# Minibinder variants against the bacterial ChsH2 rubredoxin-like zinc ribbon domain-containing protein

Target sequence: MPESIIKGYYENLRKGKLIGNKCKCGGYTFPPTAACEHCGNSETEAIELSGEGALLFVSHSMAPPPNPRFNKIAPYAYGHVCLEEGIYVQAIINGIDIEPESLMKYYEKCPVKVRADIIEAEGLPVLAFKIV

Starting binder sequence: SKEELKKEDESLIEQLIYVQYLYSEVFENDDMSDKELKETDAELEKMALDLRRQARAVLFAIQN

A model of the two together, with the target as the first chain:
């Protein structure tokens, strides 16, 4: 197992895998942490998530991104996704039109089905989602 | 108001993207000791978790 939770997260993304934690309390944590975010128990089990979910709300970034690796992909849509495992994730929504009228149409249609779409920003693997 | 909630959502998104930048600095740094990695992981995990919890709360407020 990697010595760093953060390094492990990116290594798994590079392999196309969404690896979270499942706790005995029944809670899930993703992105992974050293301890369960729900009860604080450090005895958690690694679990691969399907990457399937529902987009609940979408917005976009107008400003230069605080992450310089994202300069080439800005502007982009950013949304709230609930994974089928019941986990809430905030991530880039790839492959959609960010014009305000188009975003309103997606918002009116929500929830819509999405799937994890691991993209690359200046060599960094980044979790995104695409509408399916 | 819904406009205030949307501005809050945008601010939280920007903060989450900044935390991703900090995450990327850890990922690409091959010179950190095991102790430094554990301490940095814990600090960044706390920041990210706090922001994600706020984002979920704002989402629920927008939807209700």
């Amino acid at each position: 197992m990697p010595e760093s939770i953060i390094k492990g997260y990116y290594e798994n993304l590079r392999k196309g895998k969404l690896i979270g934690n499942k706790c005995k309390c029944g809670g899930y944590t993703f992105p992974p942490t050293a301890a369960c975010e729900h009860c604080g128990n450090s005895e958690t089990e690694a679990i691969e998530l399907s990457g399937e979910g529902a987009l609940l709300f979408v917005s976009h970034s107008m400003a230069p991104p605080p992450n310089p690796r994202f300069n080439k992909i800005a502007p982009y849509a950013y949304g709230h996704v609930c994974l089928e495992e019941g986990i809430y994730v905030q991530a880039i929504i790839n492959g959609i039109d960010i014009e305000p009228e188009s975003l309103m149409k997606y918002y009116e249609k929500c929830p819509v089905k999405v799937r994890a779409d691991i993209i690359e920003a200046e060599g960094l693997p980044v979790l995104a989602f695409k509408i399916v | 108001s819904k406009e205030e909630l949307k501005k809050e959502d945008e601010s939280l998104i920007e903060q989450l993207i900044y935390v991703q930048y900090l995450y990327s600095e850890v990922f690409e740094n091959d010179d950190m000791s095991d102790k430094e990695l554990k301490e940095t992981d814990a600090e960044l995990e706390k920041m990210a978790l706090d922001l994600r919890r706020q984002a979920r709360a704002v989402l629920f407020a927008i939807q209700n």

All structures and outcomes here are computational predictions, and none has been tested experimentally.

## The target's N-terminal region

When the edit of binder arginine 52 to leucine is introduced, the complex with the target is predicted to be far weaker. In the starting design, Arg52 reaches from helix 2 to target Pro31. The variant cannot be placed reliably on the target, which suggests that a shorter, uncharged side chain suits this site poorly. The starting design remains the incumbent, the design on which the next edit is made.

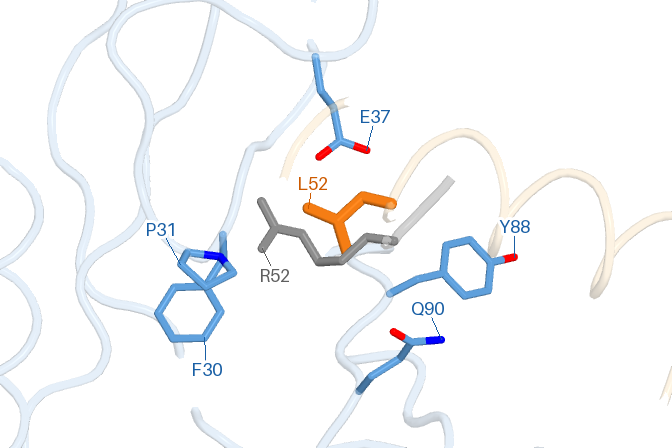
Arginine 52 to leucine near target Pro31 and Glu37, with the old side chain in gray, the new one in orange and target residues in blue. Throughout, dashed lines are the polar contacts of just the one model drawn; the text goes by what most predictions agree on, which may be fewer bonds.

The next edit evaluated is aspartate 41 to tyrosine, and the resulting variant is predicted to bind more tightly than the incumbent. Asp41, in helix 2, hydrogen bonds to target Ser4 and the backbone of Ile5. Tyrosine gives up these bonds and lies against target Pro2, Ile5 and Ile6, while binder Glu10 gains a hydrogen bond to target Ser59. Covering this nonpolar patch may repay the lost bonds in this background. Tyr41 is carried forward.

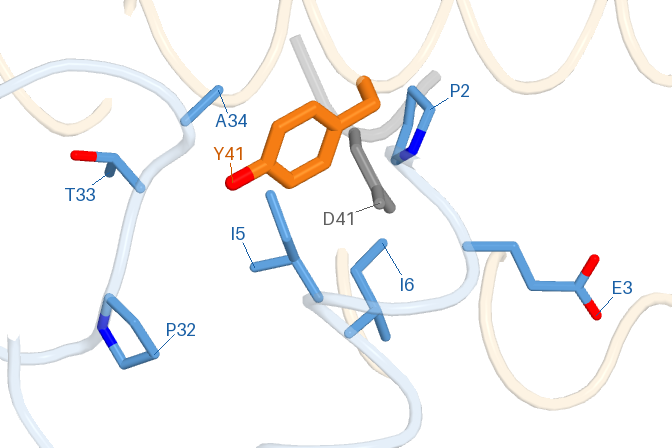
Aspartate 41 to tyrosine beside target Pro2, Ile5 and Ile6.

With tyrosine 23 to glutamate applied, predicted binding to the target is about maintained. Either side chain reaches target Ile6 from helix 1, so the ring appears dispensable. Losses elsewhere, including a salt bridge from binder Glu25 to target Arg69, carry no evident cost. The incumbent keeps Tyr23.

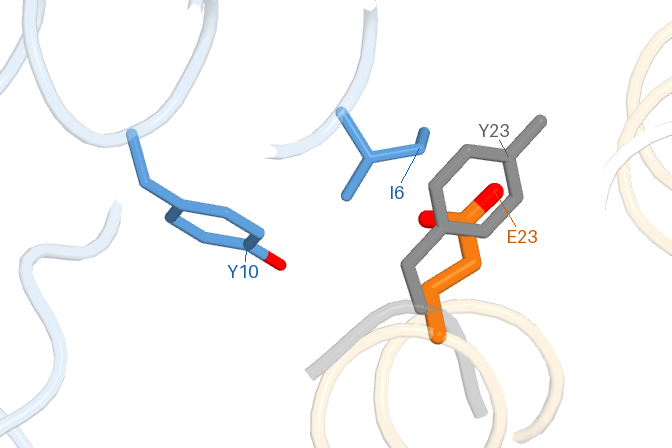
Tyrosine 23 to glutamate beside target Ile6 and Tyr10.

## Along the two binder helices

Following the edit of glutamate 10 to methionine, the modelled complex is much less stable. Glu10, early in helix 1, touches target Phe57 and Tyr78 and hydrogen bonds to Ser59. Methionine still meets Ser59 and Tyr78 but loses the bond, and neither it nor binder Ile13 reaches Phe57. Glutamate probably matters while this position engages Ser59, and the incumbent retains it.

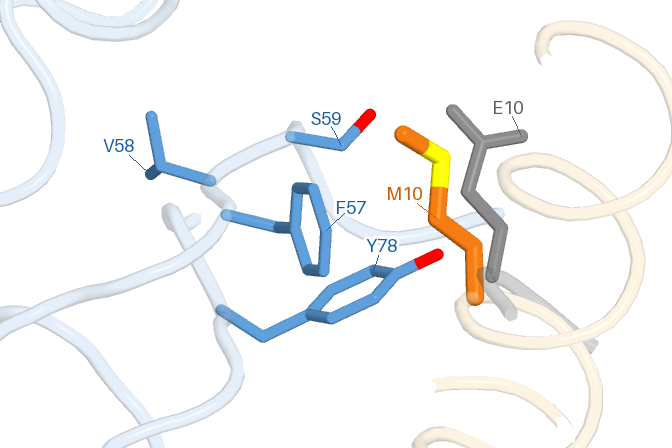
Glutamate 10 to methionine near target Phe57, Ser59 and Tyr78.

Given glutamate 14 to tyrosine, phenylalanine 27 to aspartate and glutamine 63 to methionine, binding is expected to be diminished. Position 14 loses its hydrogen bond to target Tyr78. At the end of helix 1, Phe27 spans target Ile6, Lys7, Tyr10 and Leu124, whereas the small, charged aspartate meets only Lys7. Met63, ending helix 2, settles against target Leu56. The losses plausibly outweigh that gain, although the edits cannot be judged separately. None is kept.

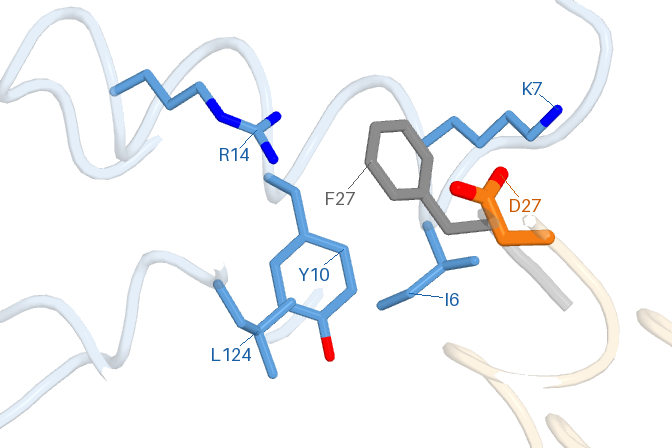
Phenylalanine 27 to aspartate among target Ile6, Lys7, Tyr10 and Leu124.

When leucine 49 to lysine is introduced, the predicted complex is far weaker. Leu49, in helix 2, rests against target Thr33 and Glu37. Lysine might seem a natural partner for that glutamate, yet the variant has no dependable binding geometry. The fit of leucine may count for more than an opposite charge, and Leu49 stays.

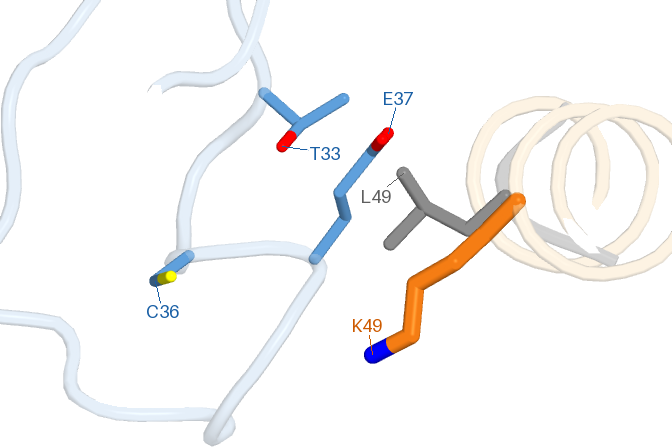
Leucine 49 to lysine near target Thr33, Cys36 and Glu37.

Isoleucine 17 to valine, phenylalanine 27 to leucine and glutamine 63 to tyrosine are evaluated together, and the result is predicted to be a much looser binder than the incumbent. Binder Ile17 normally meets target Pro66, Phe70 and Tyr78, Phe27 covers the patch around target Tyr10, and Gln63 only grazes target Leu56. Shrinking two hydrophobic side chains could leave gaps, but the variant's placement is too uncertain to show this or to single out an edit. The incumbent stands.

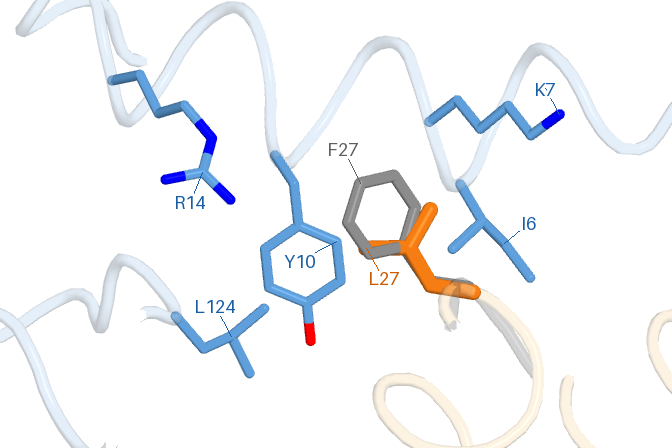
Phenylalanine 27 to leucine among target Ile6, Lys7, Tyr10 and Leu124.

With glutamate 14 to isoleucine, tyrosine 23 to valine and phenylalanine 27 to aspartate applied, computed binding is greatly reduced. These helix 1 edits remove a hydrogen bond partner of target Tyr78 and the rings on either side of binder position 25 that meet target Ile6. No reliable complex emerges, and the variant is dropped. Asp27 again accompanies a decline, though again alongside other edits.

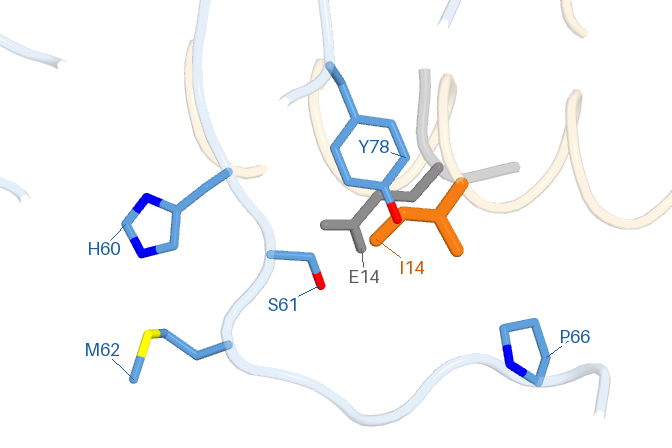
Glutamate 14 to isoleucine near target Met62, Pro66 and Tyr78.

Following lysine 6 to methionine, aspartate 9 to threonine and glutamate 14 to phenylalanine, the complex is predicted to be far less stable. In the incumbent, Lys6 lies along target Phe57 and Tyr107, while Asp9 and Glu14 hydrogen bond to target His80 and Tyr78, respectively. The new contacts cannot be assigned, but removing these charged groups together may unseat the start of helix 1. No edit is retained.

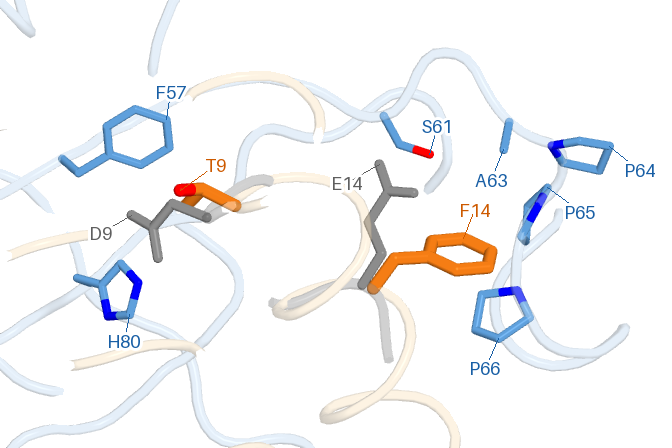
Glutamate 14 to phenylalanine and aspartate 9 to threonine, with target Phe57, Pro66 and His80.

## The binder's termini and the latter half of helix 2

Given isoleucine 62 to valine, binding is expected to be sharply diminished. Ile62 touches target Phe57, and valine, one carbon smaller, holds no consistent contact with the target. Distant contacts with target Ile5, Ile6 and Arg69 also disappear, so the longer side chain may help set the angle of the whole binder. Ile62 is kept.

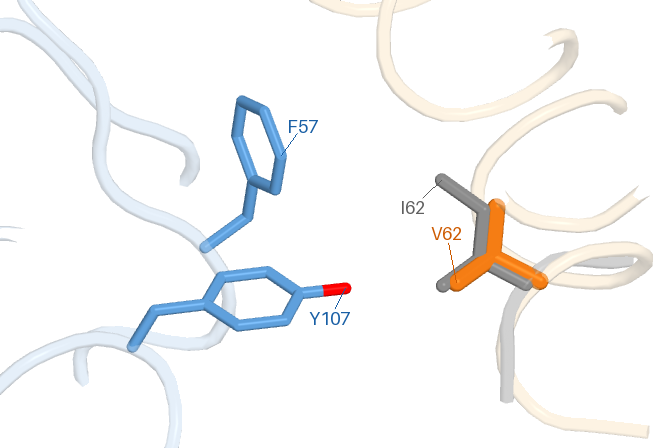
Isoleucine 62 to valine near target Phe57 and Tyr107.

When lysine 6 to valine, glutamine 20 to isoleucine and leucine 59 to glutamine are introduced, the modelled complex is far weaker. Binder Leu59 sits among target Leu56, His80 and Tyr88, Lys6 meets target Phe57 and Tyr107, and Gln20 makes only glancing contact. A polar amide may suit the Leu59 site badly, but with combined edits and no trustworthy structure the cause stays open. The incumbent is unchanged.

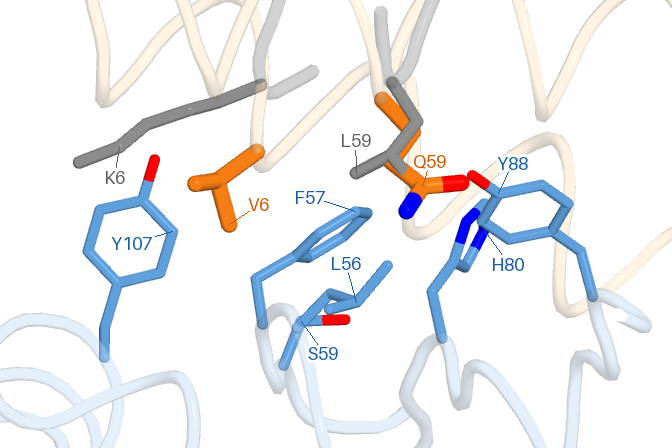
Leucine 59 to glutamine and lysine 6 to valine, with target Leu56, Phe57, His80, Tyr88 and Tyr107.

Alanine 55 to valine is evaluated next, and the variant is predicted to bind about as tightly as the incumbent. Ala55 just brushes target His80 and Gln90, while the larger valine makes firm contact with His80. Gains and losses along helix 1 may cancel: binder Lys6, for example, acquires a hydrogen bond to target Tyr107 but leaves Phe57. Ala55 remains.

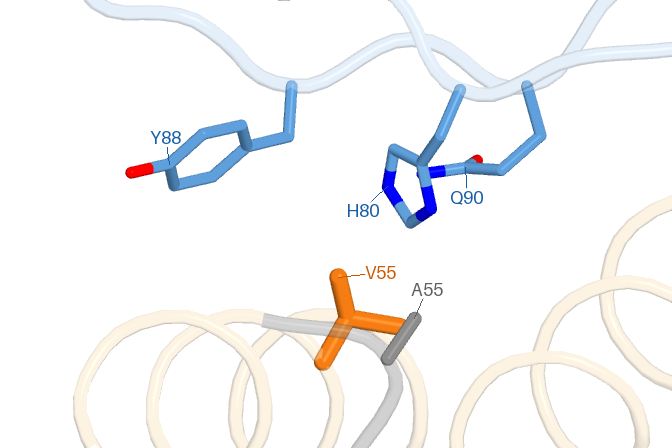
Alanine 55 to valine near target His80, Tyr88 and Gln90.

With arginine 52 to tryptophan applied, predicted binding is greatly reduced. In this incumbent, Arg52 rests on target Pro31, hydrogen bonds to its backbone and forms a salt bridge with target Glu37. Tryptophan, like leucine earlier, yields no well-defined complex. Hydrophobic bulk apparently cannot replace arginine's flexible reach and charge, and Arg52 stays.

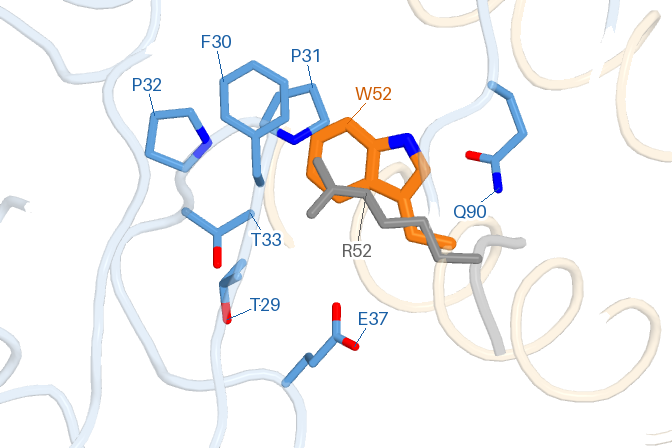
Arginine 52 to tryptophan near target Pro31, Thr33 and Glu37.

## Around target Tyr78 and Leu56

Following isoleucine 17 to phenylalanine, tyrosine 23 to glutamate and tyrosine 41 to aspartate, the modelled complex is far more stable. Phe17, midway along helix 1, leaves target Pro66 but keeps Phe70 and Tyr78, adds Tyr76, Ala91 and Ile92, and makes a backbone hydrogen bond to Asn67. Glu23 hydrogen bonds to target Tyr10, and Asp41 recovers its bonds to target Ser4 and Ile5. Binder Asp9 also gains a bond to target Tyr78, while Glu10 leaves target Phe57 and Ser59.

A ring plausibly suits the aromatic and aliphatic pocket around position 17. However, Phe17 is not tested alone against isoleucine, so the gain belongs to the combination. All three edits are carried forward.

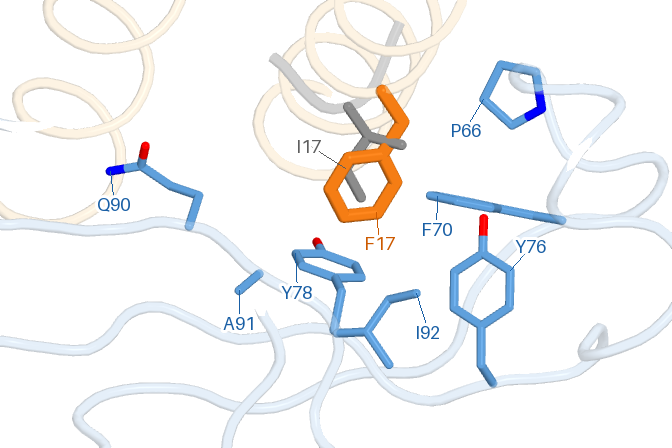
Isoleucine 17 to phenylalanine among target Phe70, Tyr76, Tyr78, Ala91 and Ile92.

Given glutamine 63 to methionine, binding is expected to be essentially unaltered. Gln63 hydrogen bonds to the backbone of target Leu56, which methionine merely skims. A new salt bridge from binder Arg56 to target Glu37 may compensate, or this peripheral bond may matter little. The incumbent keeps Gln63.

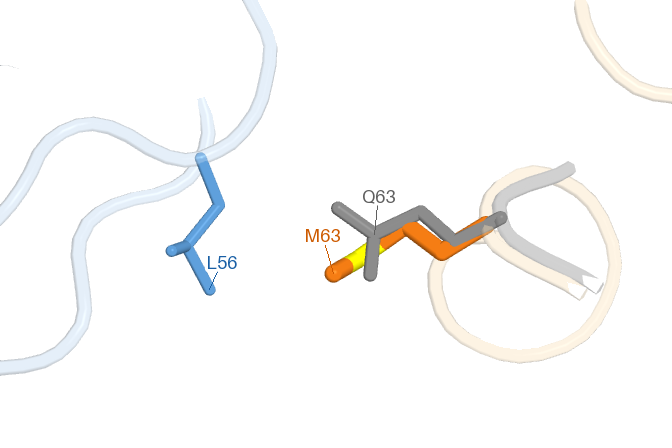
Glutamine 63 to methionine beside target Leu56.

When glutamate 14 to aspartate is introduced, the predicted strength of the complex is much the same. The shorter acid keeps contact with target Pro66 but loses Met62, as does binder Glu10. Glutamate's extra length therefore seems unimportant here. The edit is not carried forward.

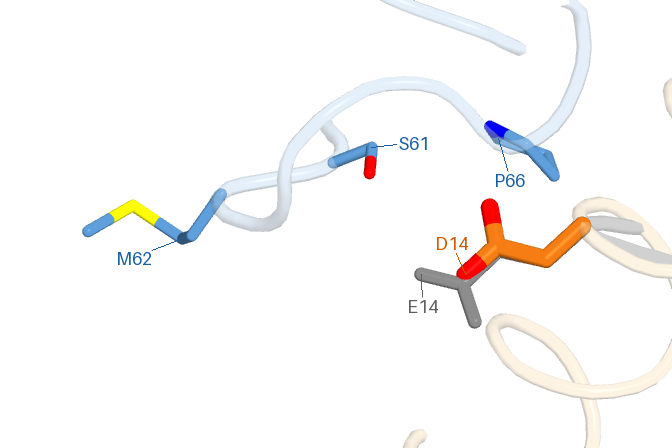
Glutamate 14 to aspartate near target Ser61, Met62 and Pro66.

The edit under evaluation is phenylalanine 17 to tyrosine, and the variant is predicted to bind more loosely than the incumbent. Tyrosine retains target Phe70 and Tyr76 and hydrogen bonds to the backbone of Ile92. It gives up close packing with Tyr78, Ala91 and Ile92, along with its backbone bond to Asn67. Accommodating the hydroxyl probably shifts the ring within a largely nonpolar pocket. Phe17 is retained.

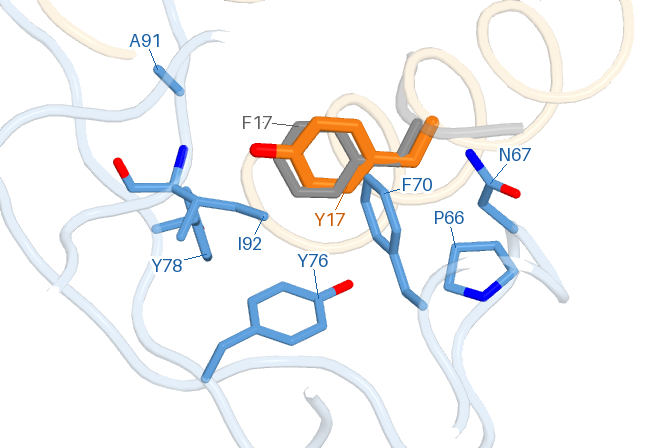
Phenylalanine 17 to tyrosine among target Phe70, Tyr76, Tyr78 and Ile92.

With glutamate 10 to methionine applied to the present incumbent, predicted binding is enhanced. Methionine preserves the contact with target Met62 and the backbone hydrogen bond to Tyr78, and now also lies against Tyr78. Binder Glu14 gains contact with target Tyr76. The same edit is strongly disfavored in the earlier background, where Glu10 bonds to target Ser59. With that bond already gone, a flexible nonpolar side chain can plausibly add packing at little cost. Met10 is carried forward.

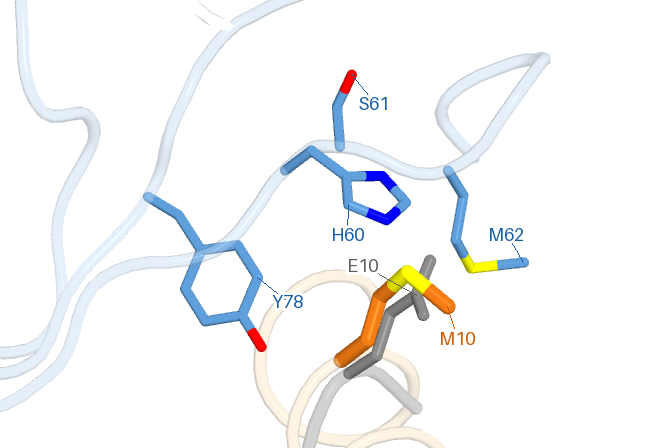
Glutamate 10 to methionine near target Met62 and Tyr78.

## The whole interface

This last variant is the best overall, with a confidently modelled interface and far better predicted binding than the starting design. It differs from the start by glutamate 10 to methionine, isoleucine 17 to phenylalanine and tyrosine 23 to glutamate.

Final binder sequence: SKEELKKEDMSLIEQLFYVQYLESEVFENDDMSDKELKETDAELEKMALDLRRQARAVLFAIQN

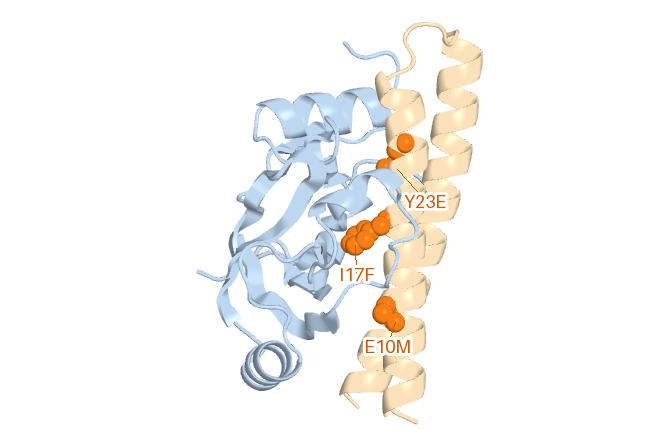
The final complex, with the target in pale blue, the binder in pale orange and side chains that differ from the start as orange spheres.

On helix 1, the predictions favor phenylalanine at position 17, in the pocket lined by target Phe70, Tyr76, Tyr78, Ala91 and Ile92. Position 10 depends on its setting: glutamate is preferred where it bonds to target Ser59, and methionine where it faces Met62 and Tyr78. Combined edits suggest, less firmly, keeping binder Phe27 against the target's N-terminal helix, Asp9 beside target His80 and an acid at position 14.

On helix 2, they favor Leu49 by target Thr33, Arg52 by target Pro31, Ile62 against target Phe57 and probably a nonpolar residue at position 59. Position 41 can use either tyrosine's packing, which ranks higher as a lone edit, or aspartate's hydrogen bonds, as in the final design. Binder positions 23, 55 and 63 tolerate the single edits tried. The predictions argue against adding a hydroxyl to Phe17, placing lysine at 49, replacing Arg52 with a hydrophobic residue or shortening Ile62.